Researcher: The target is a PRC-barrel domain-containing protein from Paenibacillus: MKLLELIGLPVFDIGTGKQVSKVKDICITPDWKITHLQLVSRVRKQDMLIRWEDVTACGDDAVMITSGEAVQMKESASLERAFLSGEAALKGLPVMTSEGSQLGWVADVYFQPNMGNQITGLEISDGLLADLLEGRRQIEGMSRLTWGTDVIVVEESGGASAQSN

The starting nanobody, numbered sequentially along its chain, is: DVQLQESGGGSVQAGGSLTLSCTASGLDLYAAPMGWYRQAPGKERELIATINSTGSTYYKDSVQGRFIITRDNTGDNTKSTVTLQMNRLKPEDTAVYYCNTVNVIREEETWGQGTRVTVSS

Structure prediction before any mutation:
């Protein structure tokens, strides 16, 4: 499953069936672990967040959470790293080899919704035309990646190819 | 309806401690997050700490490690008491402190009347 598929999905309390909000963004650590979903909030200067451990399912049509009681409120400026927003927003970040060659930009992020909080790979765009003609490249596994503020660095030692398609 | 009542404000010298209390009544299941805000003279109201019904906390960096938020729910979570233990107070902590709750479904805020804290140097 890819993180962009979660964006805009309704969030339901599994115990009551009530909609709490919609997914706005995903909070991620520098070591490639999902920590929280950020929810759409109309409360000024505050983010509504839910911990990943309180997410019970990610489906095609909805995200299910343990309870609306698990919602946290935080100041909006407290988020540093996320998929779509923040100083080091992951989507659209350039991807560079350790030797200075650009592979493209982060288009999306792979994860497995029922298998913990670990991100499993990146989808790389090389521009709209190249994507249409050749498809998007995939990087499997996160061990060779460093998430910088301005770029993602891919370690190229010993066999520097990322997977494609 | 939801009502919030704050207490515990007052004056203290720098380095001292104060405990604020907020009692909430009329909560439904979705009035889960409660928090403390403060407003210093001439400044905007700022969020300083939150706690939800499951005990998850957030602190603004300026108070992290000095302030402790705790919550005690009673009955069916229709009543709650939230406490802010403020330690090692600084003159910069001088403000009116407000208790707040948010209904996360209706996205409605409820505010207390505020309690004044003065920290003298």

Modeller: Every structure and binding outcome here is predicted, and none is measured.

Researcher: What is the expected outcome of T54Q+E107D in the binder?

Modeller: Binding likely improves, so both mutations are carried forward. In CDR2, Q54 reaches target E69 as well as A70. In CDR3, the shorter D107 keeps the salt bridge and backbone hydrogen bond to target R42 and adds a hydrogen bond to S41. Binder Y30 and A32 each lose a contact, and neither mutation can be credited alone.

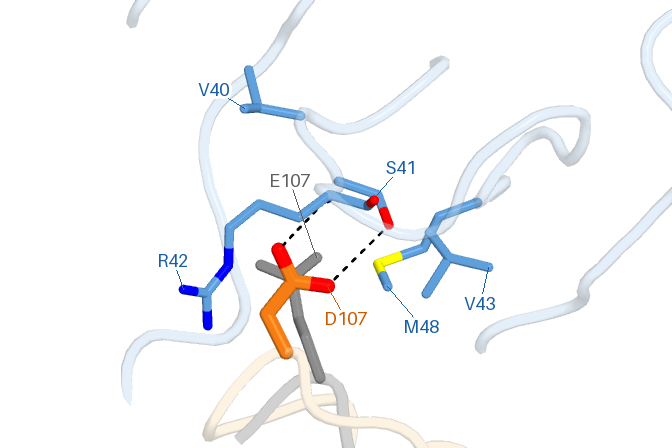
E107D beside target S41, R42 and V43, with the old side chain gray, the new one orange and target residues blue. Dashes in these pictures mark polar contacts in a single prediction; the text follows the consensus of the predictions, so the two can differ.

Researcher: Is the interaction likely to be reinforced by Q54T+Y58Q?

Modeller: No, it is likely badly undermined, with no reliable pose. T54 merely restores the starting residue, so suspicion falls on CDR2's Y58, whose ring lies against target K74 and E75. Glutamine offers no such flat surface.

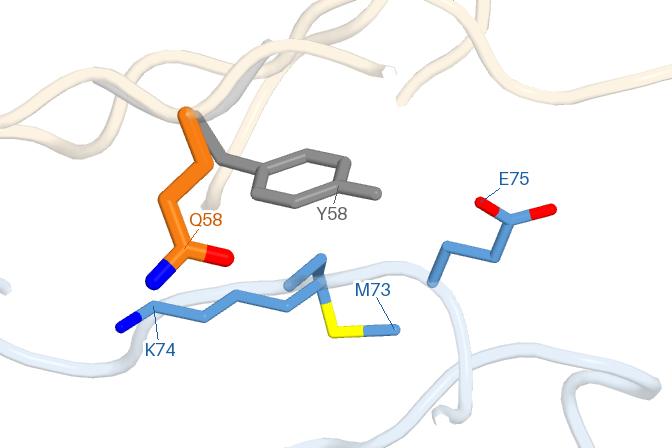
Y58Q overlaid on the earlier pose near target M73, K74 and E75.

Researcher: Claim: Y30W+E108Y binds better than the best design so far. Agree?

Modeller: Disagree; it is predicted to bind far worse. In CDR1, tryptophan keeps the contact with target E69 but loses tyrosine's hydrogen bond to D13. CDR3 position 108 has no lasting target contact either way, so the cause is uncertain.

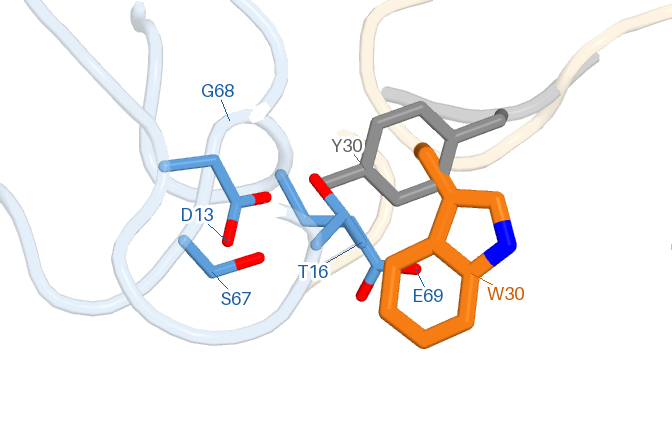
Y30W near target D13, T16 and E69.

Researcher: Is N52Y+D107E likely to hurt?

Modeller: Yes, severely: no dependable pose is predicted. CDR2's N52 hydrogen-bonds to the backbone of target A70 and V71, where a bulky ring probably cannot stand in for a compact amide. The starting design tolerates E107, which makes N52Y the likelier cause.

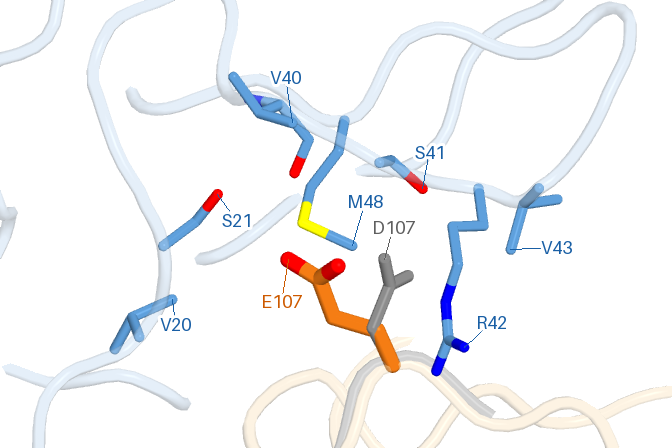
D107E overlaid on the earlier pose near target S41, R42 and V43.

Researcher: What do you expect from N52I+E108R?

Modeller: Binding is likely greatly impaired, and the pose becomes uncertain. Isoleucine is about asparagine's size, but its side chain cannot hydrogen-bond to the target backbone. Reversing the charge at binder position 108 could also matter, although E108 has no consistent contact.

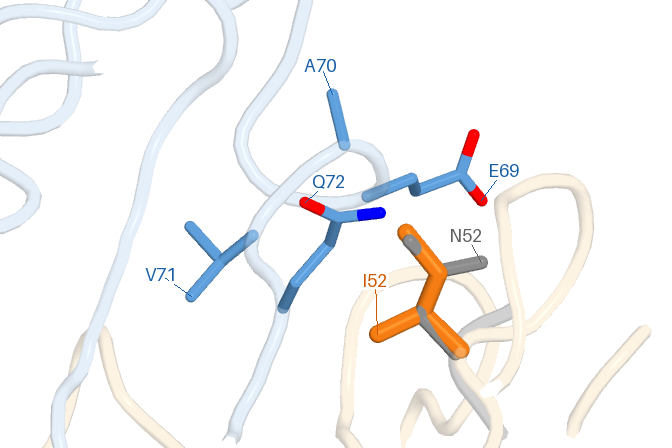
N52I overlaid on the earlier pose beside target E69 through Q72.

Researcher: Would Y58Q+D107W strengthen the interaction?

Modeller: No, it is predicted to weaken greatly, with no trustworthy pose. The mutant gives up the ring against target K74 and E75, and puts a large neutral side chain where an acid pairs with target R42. Either loss might suffice.

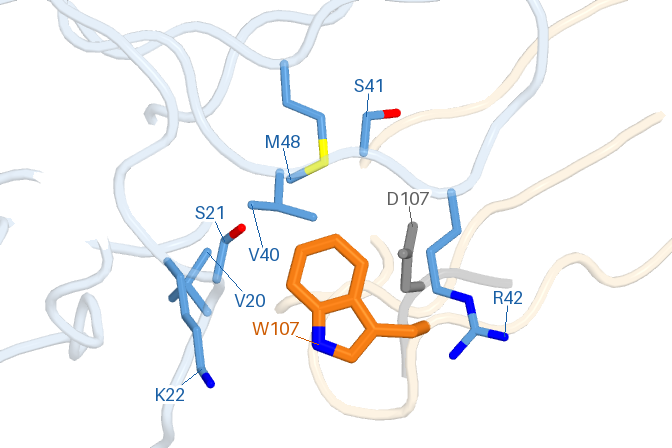
D107W near target S41, R42 and M48.

Researcher: Suppose I say P33I+I105S is a better binder. Do you agree?

Modeller: Agree, it is predicted to bind better, and it becomes the best design so far. In CDR1, P33 touches only target M73, whereas I33 covers V71, Q72 and M73, plausibly burying more hydrophobic surface. In CDR3, position 105 trades contact with target K18 for V20. The two contributions cannot be separated.

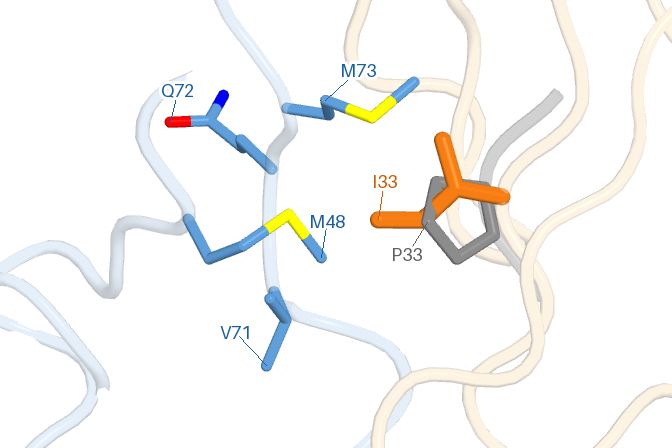
P33I beside target V71, Q72 and M73.

Researcher: Could N52R+V104T harm binding?

Modeller: Yes, it likely does great harm, leaving no credible pose. N52 now bonds to the backbone of target E69, A70 and V71, a fit that long arginine probably cannot copy. Threonine also puts a hydroxyl where CDR3's V104 meets the hydrophobic target residues M48 and V71.

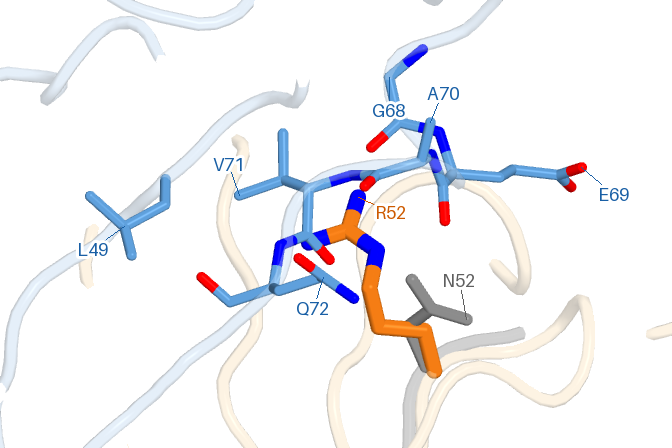
N52R overlaid on the earlier pose near target E69, A70 and V71.

Researcher: How should Y30Q+S53P compare with the best design so far?

Modeller: It is likely comparable, and is not kept. Y30 bonds to target D13 and touches K18, G68 and E69, while Q30 only grazes E69. CDR2's P53 rests against E69 as serine does. The D13 bond therefore seems dispensable here, and its loss alone may not explain the Y30W mutant.

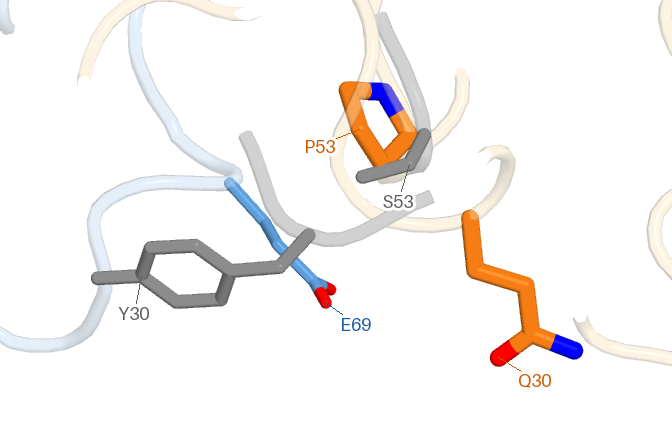
Y30Q+S53P near target E69, with the old binder overlaid on the new pose.

Researcher: Does N52S+Q54T reinforce the interaction?

Modeller: No, it likely undermines it heavily, and no clear pose emerges. Serine is polar but probably too short to reproduce N52's backbone bonds. The mutant also gives up Q54, which spans target E69 and A70.

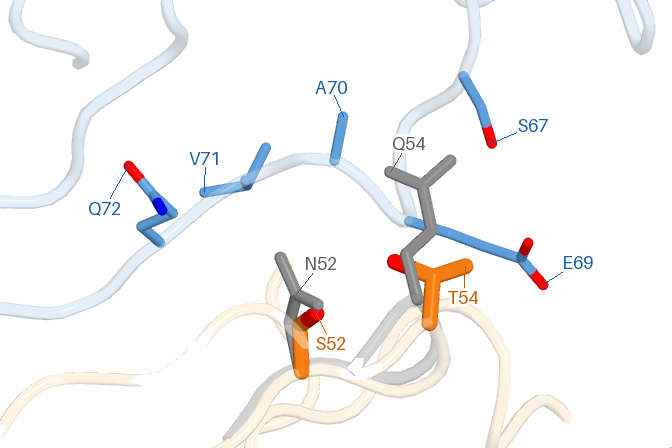
N52S+Q54T overlaid on the earlier pose near target E69, A70 and V71.

Researcher: Claim: I33L+N52S is an improvement. Agree or disagree?

Modeller: Disagree; predicted binding is far worse, without a reliable pose. Leucine stays hydrophobic, though its branching may fit target V71 through M73 differently. N52S is shared with the previous mutant, so losing the amide is the simpler explanation.

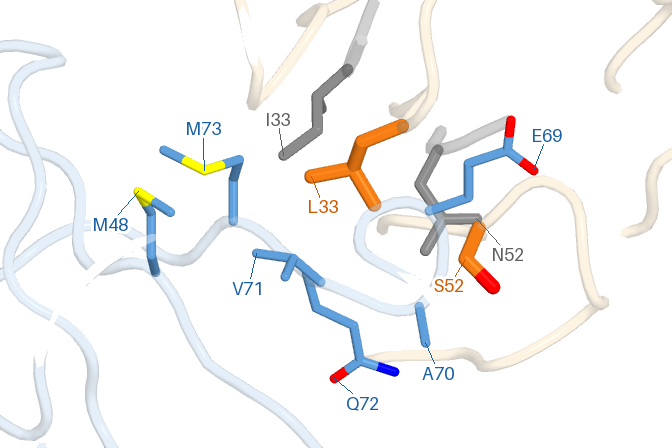
I33L+N52S beside target E69 through M73.

Researcher: Is T50A+S56R likely to hurt the interaction?

Modeller: Yes, badly, and the predicted pose becomes unreliable. CDR2's T50 both touches target M73 and hydrogen-bonds to its backbone, and alanine lacks the hydroxyl for that bond. Further along CDR2, a large cation replaces the small serine beside target Q72.

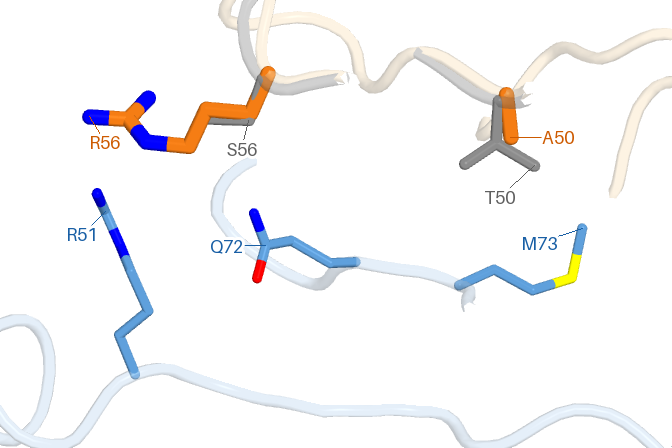
T50A+S56R overlaid on the earlier pose near target R51, Q72 and M73.

Researcher: What is the outlook for T50N+Y58R?

Modeller: Binding is likely much impaired, with no convincing pose. Asparagine can hydrogen-bond but lacks threonine's branched shape against target M73. Arginine replaces the Y58 ring with a positive charge beside target K74, and nearby E75 apparently does not compensate.

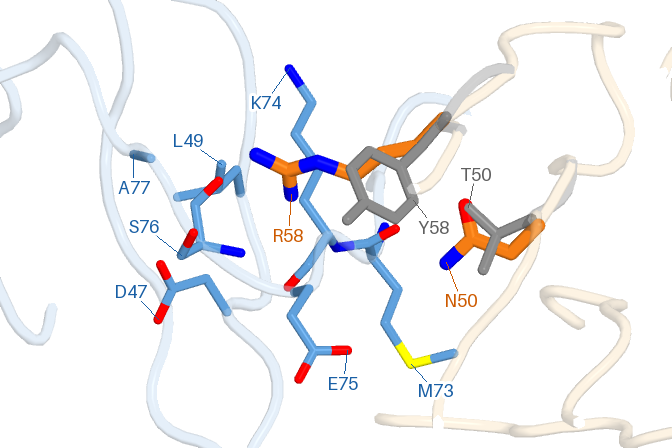
T50N+Y58R overlaid on the earlier pose near target M73, K74 and E75.

Researcher: Would S53G+R106L strengthen the interaction?

Modeller: Yes, it is likely strengthened, and both mutations are kept. The contacts do not explain why: G53 touches target E69 less than serine does, and CDR3 position 106 has no persistent contact before or after. A change in loop conformation is one possibility.

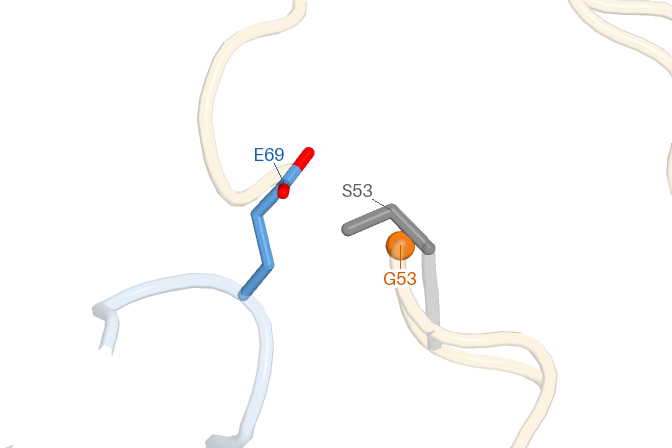
S53G beside target E69.

Researcher: Do you agree that N52G+D107N binds better?

Modeller: No, it is predicted to bind far worse and has no dependable pose. Glycine removes the side chain that holds the backbone of target E69 through V71. N107 keeps aspartate's shape but cannot form the salt bridge to target R42.

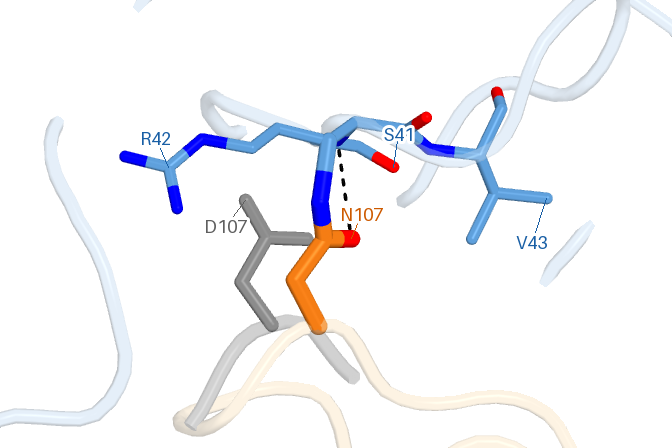
D107N beside target S41, R42 and V43.

Researcher: Might N52R+D107G hurt binding?

Modeller: Yes, it likely hurts greatly, again without a trustworthy pose. Arginine replaces the compact amide at 52, while glycine removes the carboxylate that engages target S41 and R42. With both sites changed, the blame cannot be divided.

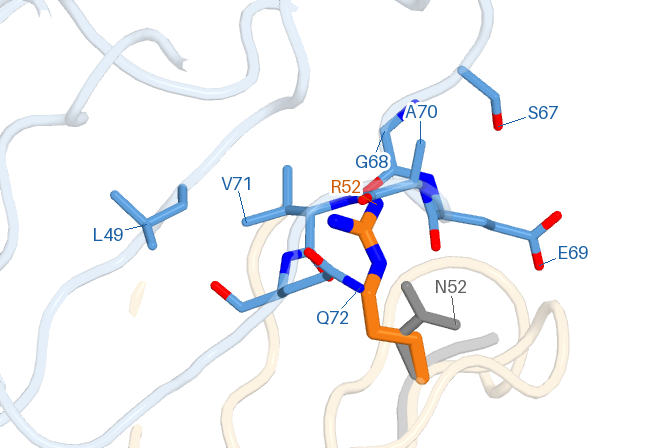
N52R overlaid on the earlier pose near target S67 through Q72.

Researcher: What outcome do you expect for S56R+Y58E?

Modeller: Binding is likely far weaker, despite new contacts. R56 forms a salt bridge with target D54 but crowds the like-charged target R51. E58 hydrogen-bonds to target Q72 and still touches K74, but loses E75. The framework salt bridges from binder E44 to target K45 and binder K60 to target E75 also disappear. The losses apparently outweigh the gains.

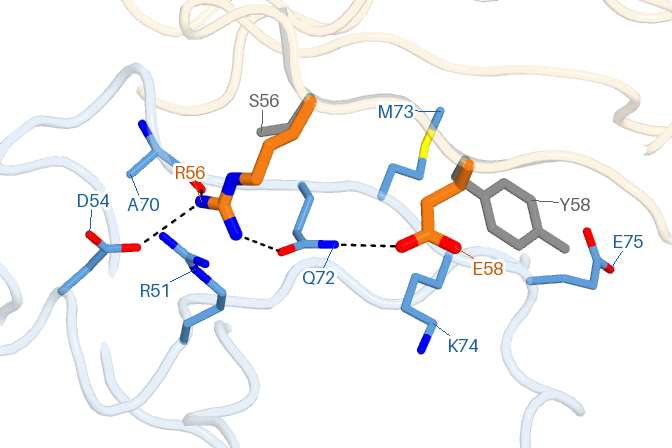
S56R+Y58E among target R51, D54, Q72, K74 and E75.

Researcher: Is the interaction reinforced by I33P+S56N?

Modeller: No, it is likely much weakened. Proline touches only target M73, giving up V71 and Q72, and binder A31 leaves target G68. N56 sits more fully against Q72, and binder Y37 and S105 gain hydrogen bonds, but these seem not to compensate. That fits a useful role for I33 without isolating it.

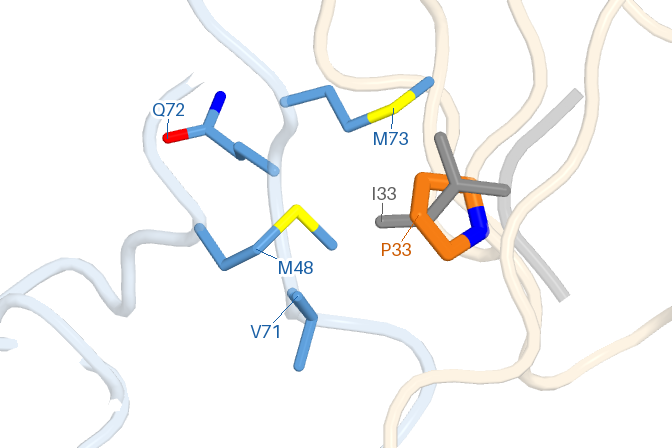
I33P beside target V71, Q72 and M73.

Researcher: Which design is best overall?

Modeller: The one carrying P33I+S53G+T54Q+I105S+R106L+E107D, predicted to bind far better than the start, with a well-defined interface: DVQLQESGGGSVQAGGSLTLSCTASGLDLYAAIMGWYRQAPGKERELIATINGQGSTYYKDSVQGRFIITRDNTGDNTKSTVTLQMNRLKPEDTAVYYCNTVNVSLDEETWGQGTRVTVSS

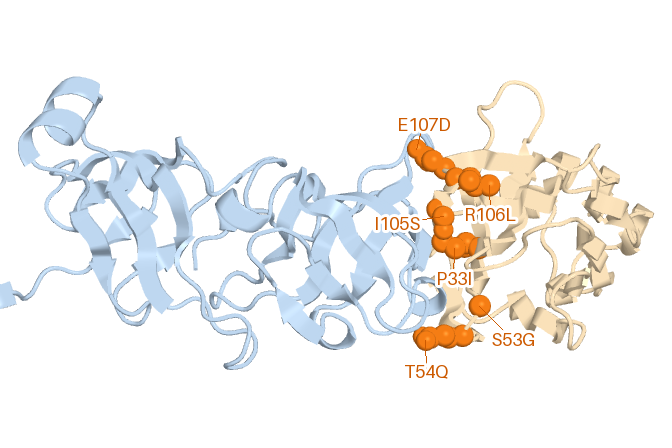
The final complex, with the target pale blue, the binder pale orange and side chains that differ from the start as orange spheres.

Researcher: What does this target want from a binder?

Modeller: Along target E69 through E75, the predictions favor compact polar side chains that bond to backbone, N52 and T50, supported by Q54, hydrophobic I33 and aromatic Y58. In CDR3, they favor a short acid at 107 for target S41 and R42, with V102 and V104 against hydrophobic residues including target M48 and V71. Framework E44 and K60 supply salt bridges, while binder positions 30 and 53 appear to allow some variation.

The predictions disfavor replacing N52, T50 or Y58, neutralizing D107, or placing arginine at 56 near target R51. Because the mutations all come in pairs, these preferences are inferences, best supported for N52 and Y58.